# Engineering an antibody Fv against a helix-turn-helix protein

A surface that mixes hydrocarbon with charges of both signs poses a chemical problem: a binder must cover the nonpolar parts while giving partners to the polar groups it takes out of water. The site on this helix-turn-helix protein from Taibaiella chishuiensis is such a surface, with leucines, lysines, carboxylates, amides and a histidine spread over helices and loops.

Target sequence: MDITYIREKIKLLRRTKGITQKEMGSRLYMDERSYAKIERGEKKSIDILLLTSIADKLNVDLETLLGKENTAAATQAANTTTTTTGNTDIHSLIEAHQALREEIQQLKDEIKTMISSHQEALRILRHSE

Starting Fv: VH: EVQLQQSGAELVKAGASVKLSCPASGLTLAYFYVHWVKQRPEQGLEWIGRIFPRNGKTKFDPKFQGKATITADTSSNTAYLQLSSLTSEDTAVYYCARSRSNTLDYWGQGTTLTVSS VL: DIQMTQSSSSFSVSLGDRVTITCKATEDILDELAWYQQKPGSAPRLLISGASTLQTGVPSRFSGSGSGKDYTLSITSLQTEDVATYYCQQSLFVQSTFGGGTKLEIK

Numbering runs sequentially along each chain. Antibody residues are marked VH or VL, and unmarked residues belong to the target. All structures are computed rather than measured, and every statement about binding is a prediction drawn from the modeled interface.

At the outset, VL covers L12, L13, T16 and V60, and VL V94 makes a backbone-to-backbone hydrogen bond with N59. VH R50 pairs with D61, VH R54 pairs with D89 and E95, and VH F52 rests against H91. Each step mutates the working design, the best found so far, and is judged against it.

Step 1. Four VL mutations, L to K at position 30, E to Y at 32, T to D at 53 and L to I at 92, give a large predicted loss. The two original leucines cover L12 and L13 between them, VL E32 forms a salt bridge with K9, and VL T53 grazes K68. The mutant cannot be placed reliably on the target. Putting lysine beside a nonpolar patch is a plausible cost, but no single mutation can be blamed, and all are discarded.

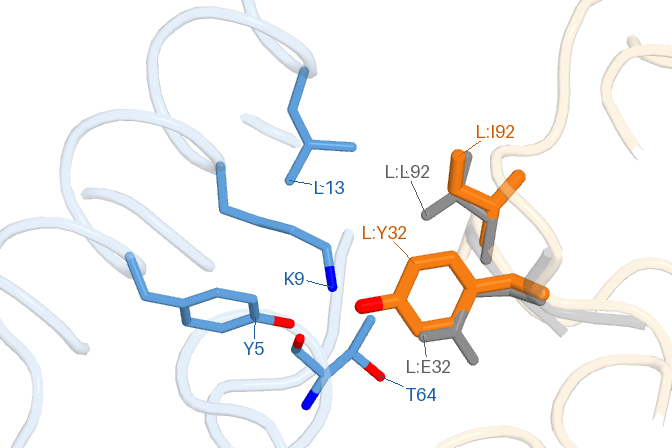
VL E to Y at position 32 and L to I at 92, overlaid on the earlier pose, with old side chains gray, new ones orange and target Y5, K9, L13 and T64 blue. Each close-up shows one of several predicted models, with close polar atoms joined by dashes; the text counts only contacts that most of the models share.

Step 2. Combining VH F to Y at position 52, R to Q at 98 and R to T at 100 with VL L to H at 30 is predicted to destabilize the complex greatly. Beforehand, VH F52 and VL L30 both lie against the target, whereas VH R100 only brushes D61 and E63 and VH R98 has no lasting contact. Disturbed packing is a reasonable suspicion, though the mutant's pose is too uncertain to confirm it. The working design stands.

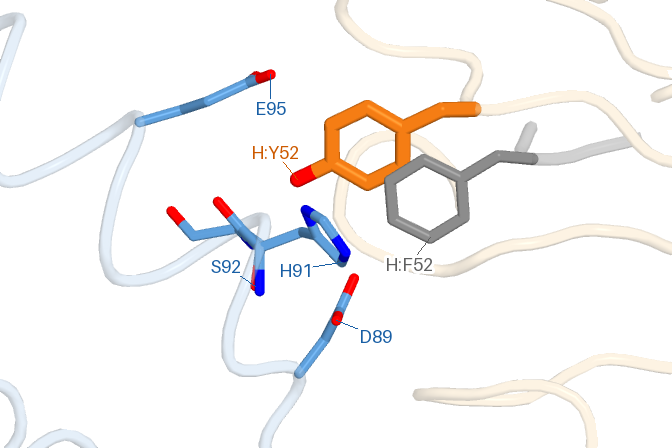
VH F to Y at position 52, with target D89, H91, S92 and E95.

Step 3. On its own, VH F to N at position 52 brings a predicted loss and is dropped. Phenylalanine offers H91 a broad aromatic surface that a small amide cannot match. This suggests that the ring matters, although no dependable pose shows what asparagine does instead.

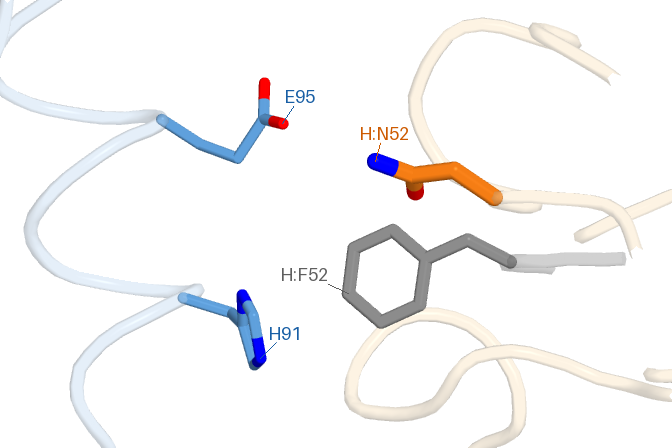
VH F to N at position 52, beside target H91 and E95.

Step 4. VL L to R at position 30 and F to I at 93 together produce a large predicted loss, and neither is kept. VL F93 originally spans L13, T16, K17 and V60, and the new contacts are unresolved. Lysine, histidine and arginine at VL position 30 have each accompanied a large loss. That hints at a preference for hydrocarbon beside L12, but each came with other mutations.

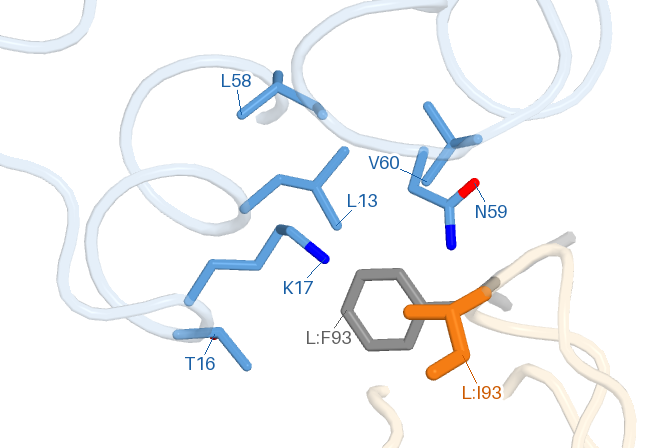
VL F to I at position 93, overlaid on the earlier pose, with target L13, T16, K17, L58, N59 and V60.

Step 5. VH G to Y at position 26 leaves predicted binding essentially unchanged. Neither residue touches the target consistently, so the added ring apparently has nothing to engage. Glycine stays.

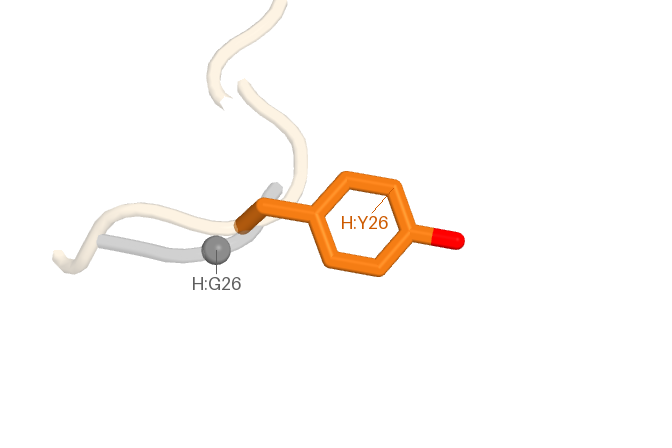
VH G to Y at position 26, with no target residue near enough to draw.

Step 6. VH Y to G at position 31 and VL F to V at 93 yield a predicted gain, and both enter the working design. Glycine gives up the tyrosine's packing against N87 and D89, retaining a faint touch on D89, while valine only skims K17 and N59. Elsewhere, VH Y33 gains a hydrogen bond to H91, VL Q95 gains one to N59, and VL L92 meets V60. In exchange, VH R54 loses its bonds to S92 and E95, and VH K59 its bond to N59. Removing bulk may let neighboring residues settle better, though the two mutations' contributions cannot be separated.

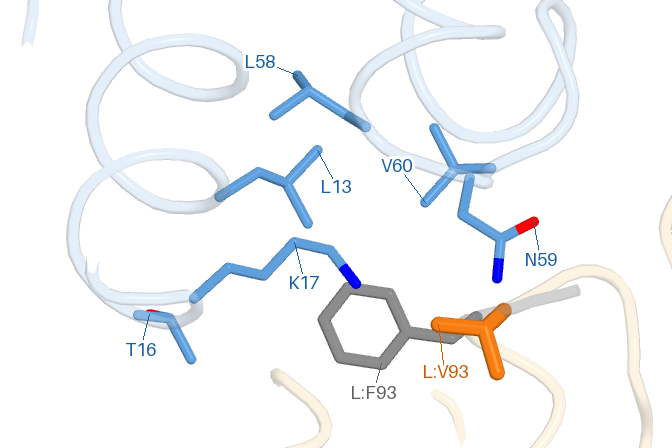
VL F to V at position 93, with target L13, T16, K17, L58, N59 and V60.

Step 7. VL Q to Y at position 95 is predicted to destabilize the complex. The glutamine's newly acquired hydrogen bond to N59 disappears, and tyrosine finds no steady partner. A flexible amide seems better suited to this asparagine, and glutamine is retained.

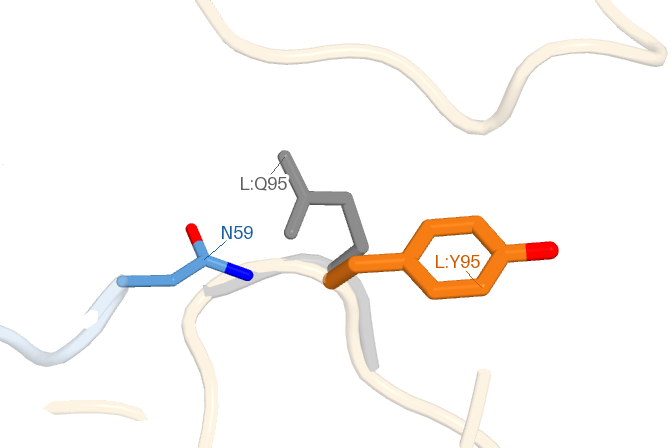
VL Q to Y at position 95, near target N59.

Step 8. VL V to D at position 93 is predicted to stabilize the complex. Where valine scarcely reaches K17, aspartate forms a salt bridge with it, and VH R54 also comes to rest against E95. Because the mutation is made alone, it earns the credit, most likely through charge pairing. The working design now carries VL D93.

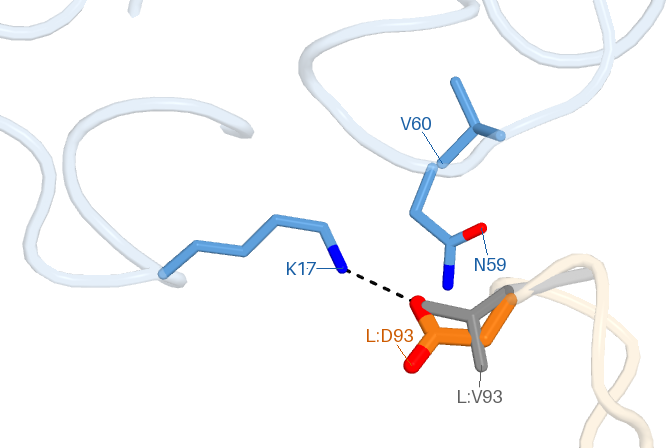
VL V to D at position 93, with target K17, N59 and V60.

Step 9. With VH N to I at position 55, the result is a predicted loss. Asparagine has no persistent contact at this stage. Isoleucine lies against E95 and A96, but VH R54 loses its own packing on E95. Trading an arginine for hydrocarbon beside a carboxylate is probably unfavorable, and the mutation is set aside.

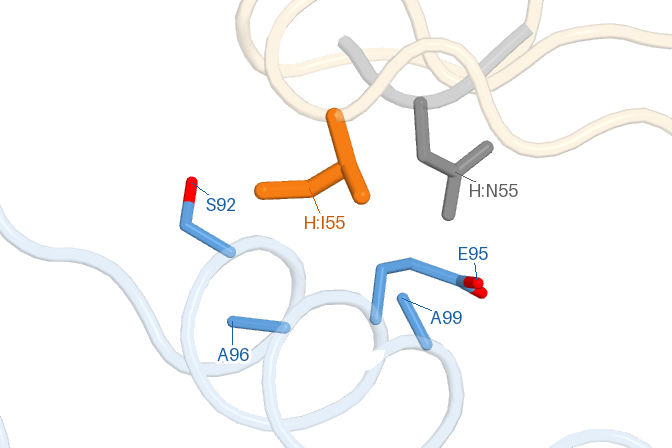
VH N to I at position 55, with target S92, E95, A96 and A99.

Step 10. VH S to Q at position 99 gives a predicted loss and is not adopted. Unlike serine, glutamine reaches D61 with a hydrogen bond. New packing also joins VH F32 to N87, VH Y33 to H91 and VH F52 to E95. However, the salt bridge from VH R54 to D89 breaks, which may outweigh these additions.

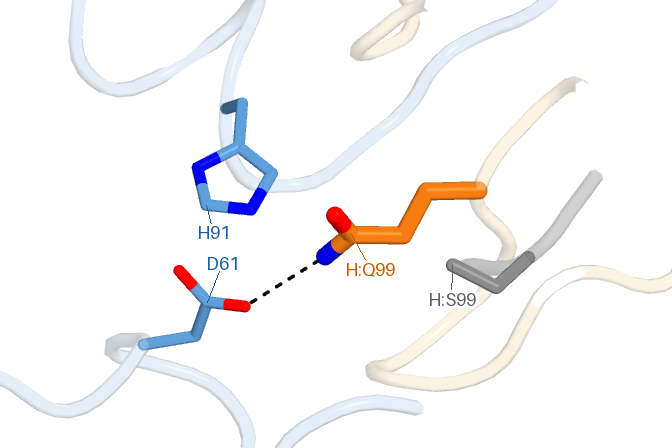
VH S to Q at position 99, with target D61 and H91.

Step 11. VL E to Y at position 32 is predicted to be roughly neutral. In the working design, the glutamate now simply lies against T64. Tyrosine keeps that contact and hydrogen-bonds to K9, while VL D28 and VL L30 meet T16. VL L92 parts from L13, perhaps cancelling the benefit, and the working design is unchanged.

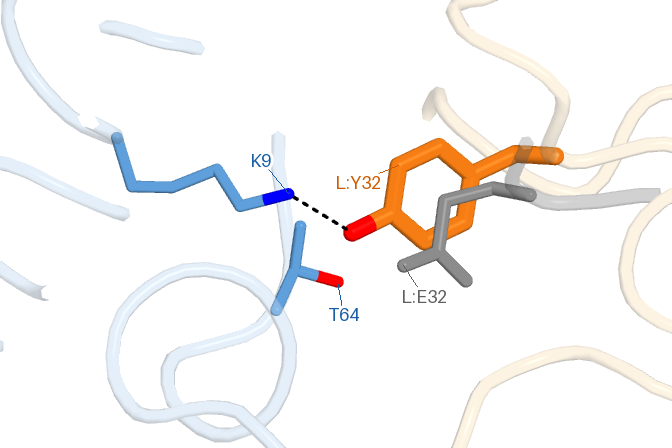
VL E to Y at position 32, with target K9 and T64.

Step 12. Pairing VH N to I at position 55 with S to Q at 99 is predicted to destabilize the complex. Isoleucine again meets E95 and A96, and glutamine again bonds to D61. The pose shifts, bringing VH Y33 to E95 and VH F52 to S92 and E95, but VH R54 loses both D89 and E95. As with each mutation alone, disturbing this arginine is a possible cause. The pair is rejected.

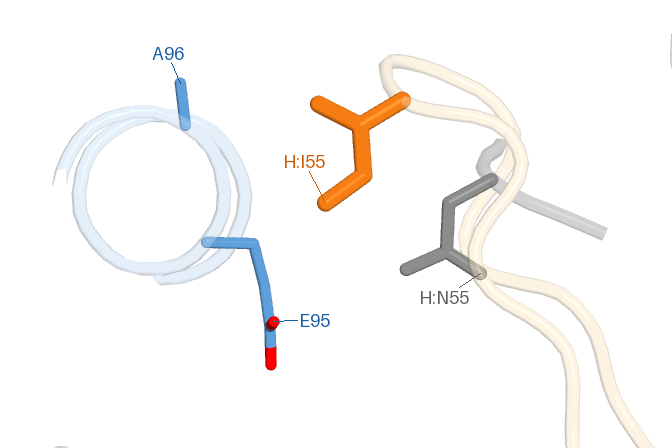
VH N to I at position 55, beside target E95 and A96.

Step 13. VL Q to Y at position 95, now in the presence of VL D93, again brings a predicted loss. This time the ring lies against N59 and VL V94 gains contact with D61, yet the hydrogen bond to N59 is still lost. Its absence in both backgrounds supports the inference that it matters, and glutamine remains.

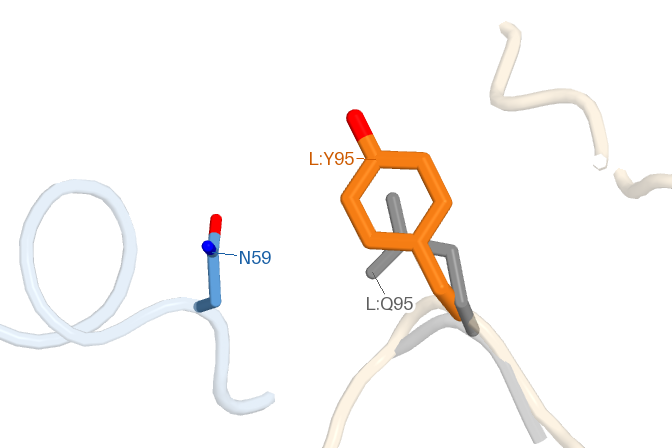
VL Q to Y at position 95, with target N59.

Step 14. VH R to N at position 100 and VL E to Y at 32 make little predicted difference. The arginine only grazes E63 and D89, and asparagine keeps a faint touch on E63. Tyrosine repeats its contacts with K9 and T64, VL D28 and VL L30 again reach T16, and VH R54 bonds to S92. The contacts do not explain the lack of a gain. Neither mutation is carried forward.

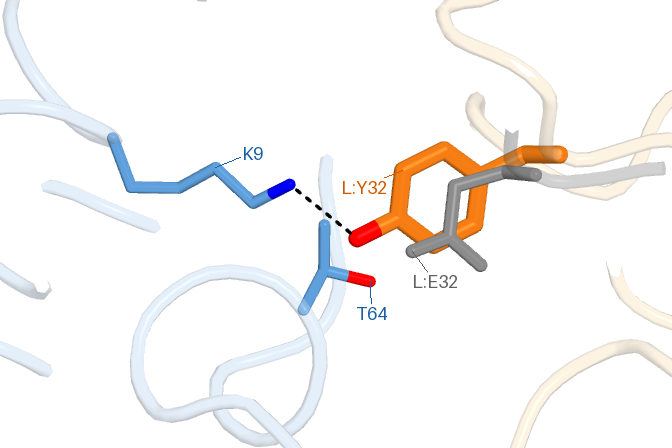
VL E to Y at position 32, near target K9 and T64.

Step 15. VH S to Q at position 99 and R to N at 100, together with VL E to Y at 32 and S to A at 96, produce a predicted gain. VH Q99 hydrogen-bonds to D61, and VL Y32 bonds to K9 while resting on T64. Neither VH N100 nor VL A96 holds a steady contact. Elsewhere, VH Y33 lies against H91, VH K59 regains N59 and VH N102 bonds to T64, although VL L30 leaves L13. Since VH Q99 alone is unfavorable, the step 14 pair is neutral and VL A96 is untested alone, credit goes to the set. All four join the working design.

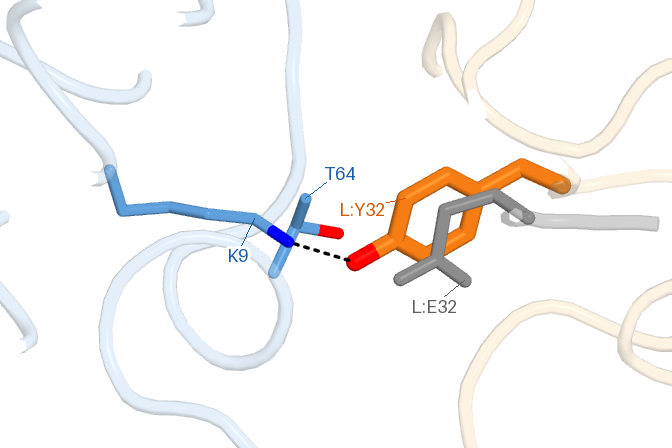
VL E to Y at position 32, beside target K9 and T64.

Step 16. VH R to L at position 54, N to S at 55 and S to L at 101, plus VL D to F at 93, are predicted to destabilize the complex severely. In the working design, VH R54 forms a salt bridge with E95, VH N55 hydrogen-bonds to it, and VL D93 engages K17 and N59. VH S101 has no regular partner. The mutant has no trustworthy pose, but removing charge pairs from both chains is a likely cost. None of the four is kept.

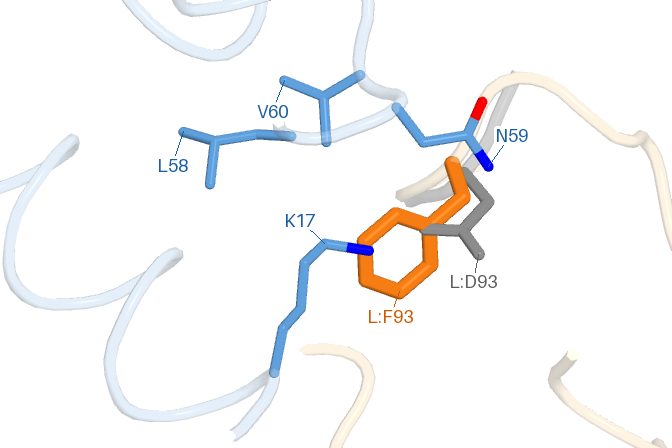
VL D to F at position 93, overlaid on the earlier pose, with target K17, L58, N59 and V60.

The best design overall comes from step 15 and represents a large predicted gain over the start, with a confidently modeled interface. It carries VH G31, VH Q99, VH N100, VL Y32, VL D93 and VL A96.

Final Fv: VH: EVQLQQSGAELVKAGASVKLSCPASGLTLAGFYVHWVKQRPEQGLEWIGRIFPRNGKTKFDPKFQGKATITADTSSNTAYLQLSSLTSEDTAVYYCARQNSNTLDYWGQGTTLTVSS VL: DIQMTQSSSSFSVSLGDRVTITCKATEDILDYLAWYQQKPGSAPRLLISGASTLQTGVPSRFSGSGSGKDYTLSITSLQTEDVATYYCQQSLDVQATFGGGTKLEIK

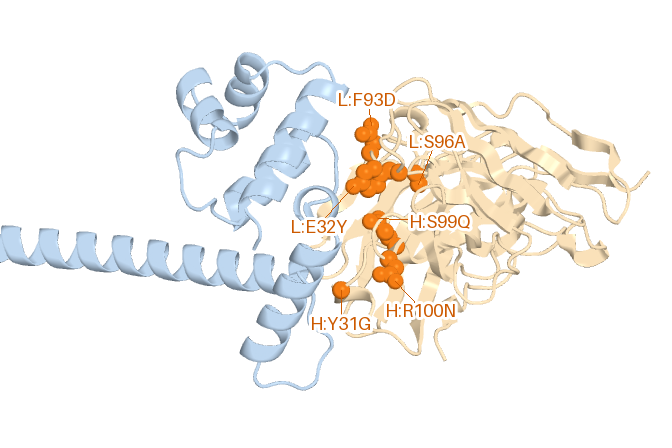
The whole final complex, with the target pale blue, the Fv pale orange and side chains that differ from the start as orange spheres.

Against this target, the predictions favor matched charges: VL D93 for K17, VH R50 for D61 and VH R54 for E95. They favor hydrogen bonds around N59, supplied by VL Q95, VL D93, VH K59 and the backbone of VL V94. Aromatic rings at VH positions 33 and 52 cover H91, while leucines at VL positions 30 and 92 cover L12, T16 and V60. Glycine at VH position 31, glutamine at VH 99 and tyrosine at VL 32 are supported only in combination with other mutations.

The predictions disfavor a small amide at VH position 52, isoleucine at VH 55 and tyrosine at VL 95. Less certainly, they warn against basic or polar residues at VL 30 and against replacing the paired charges with hydrophobic side chains. Overall, they favor a suitable chemical partner for each target group over added contact alone.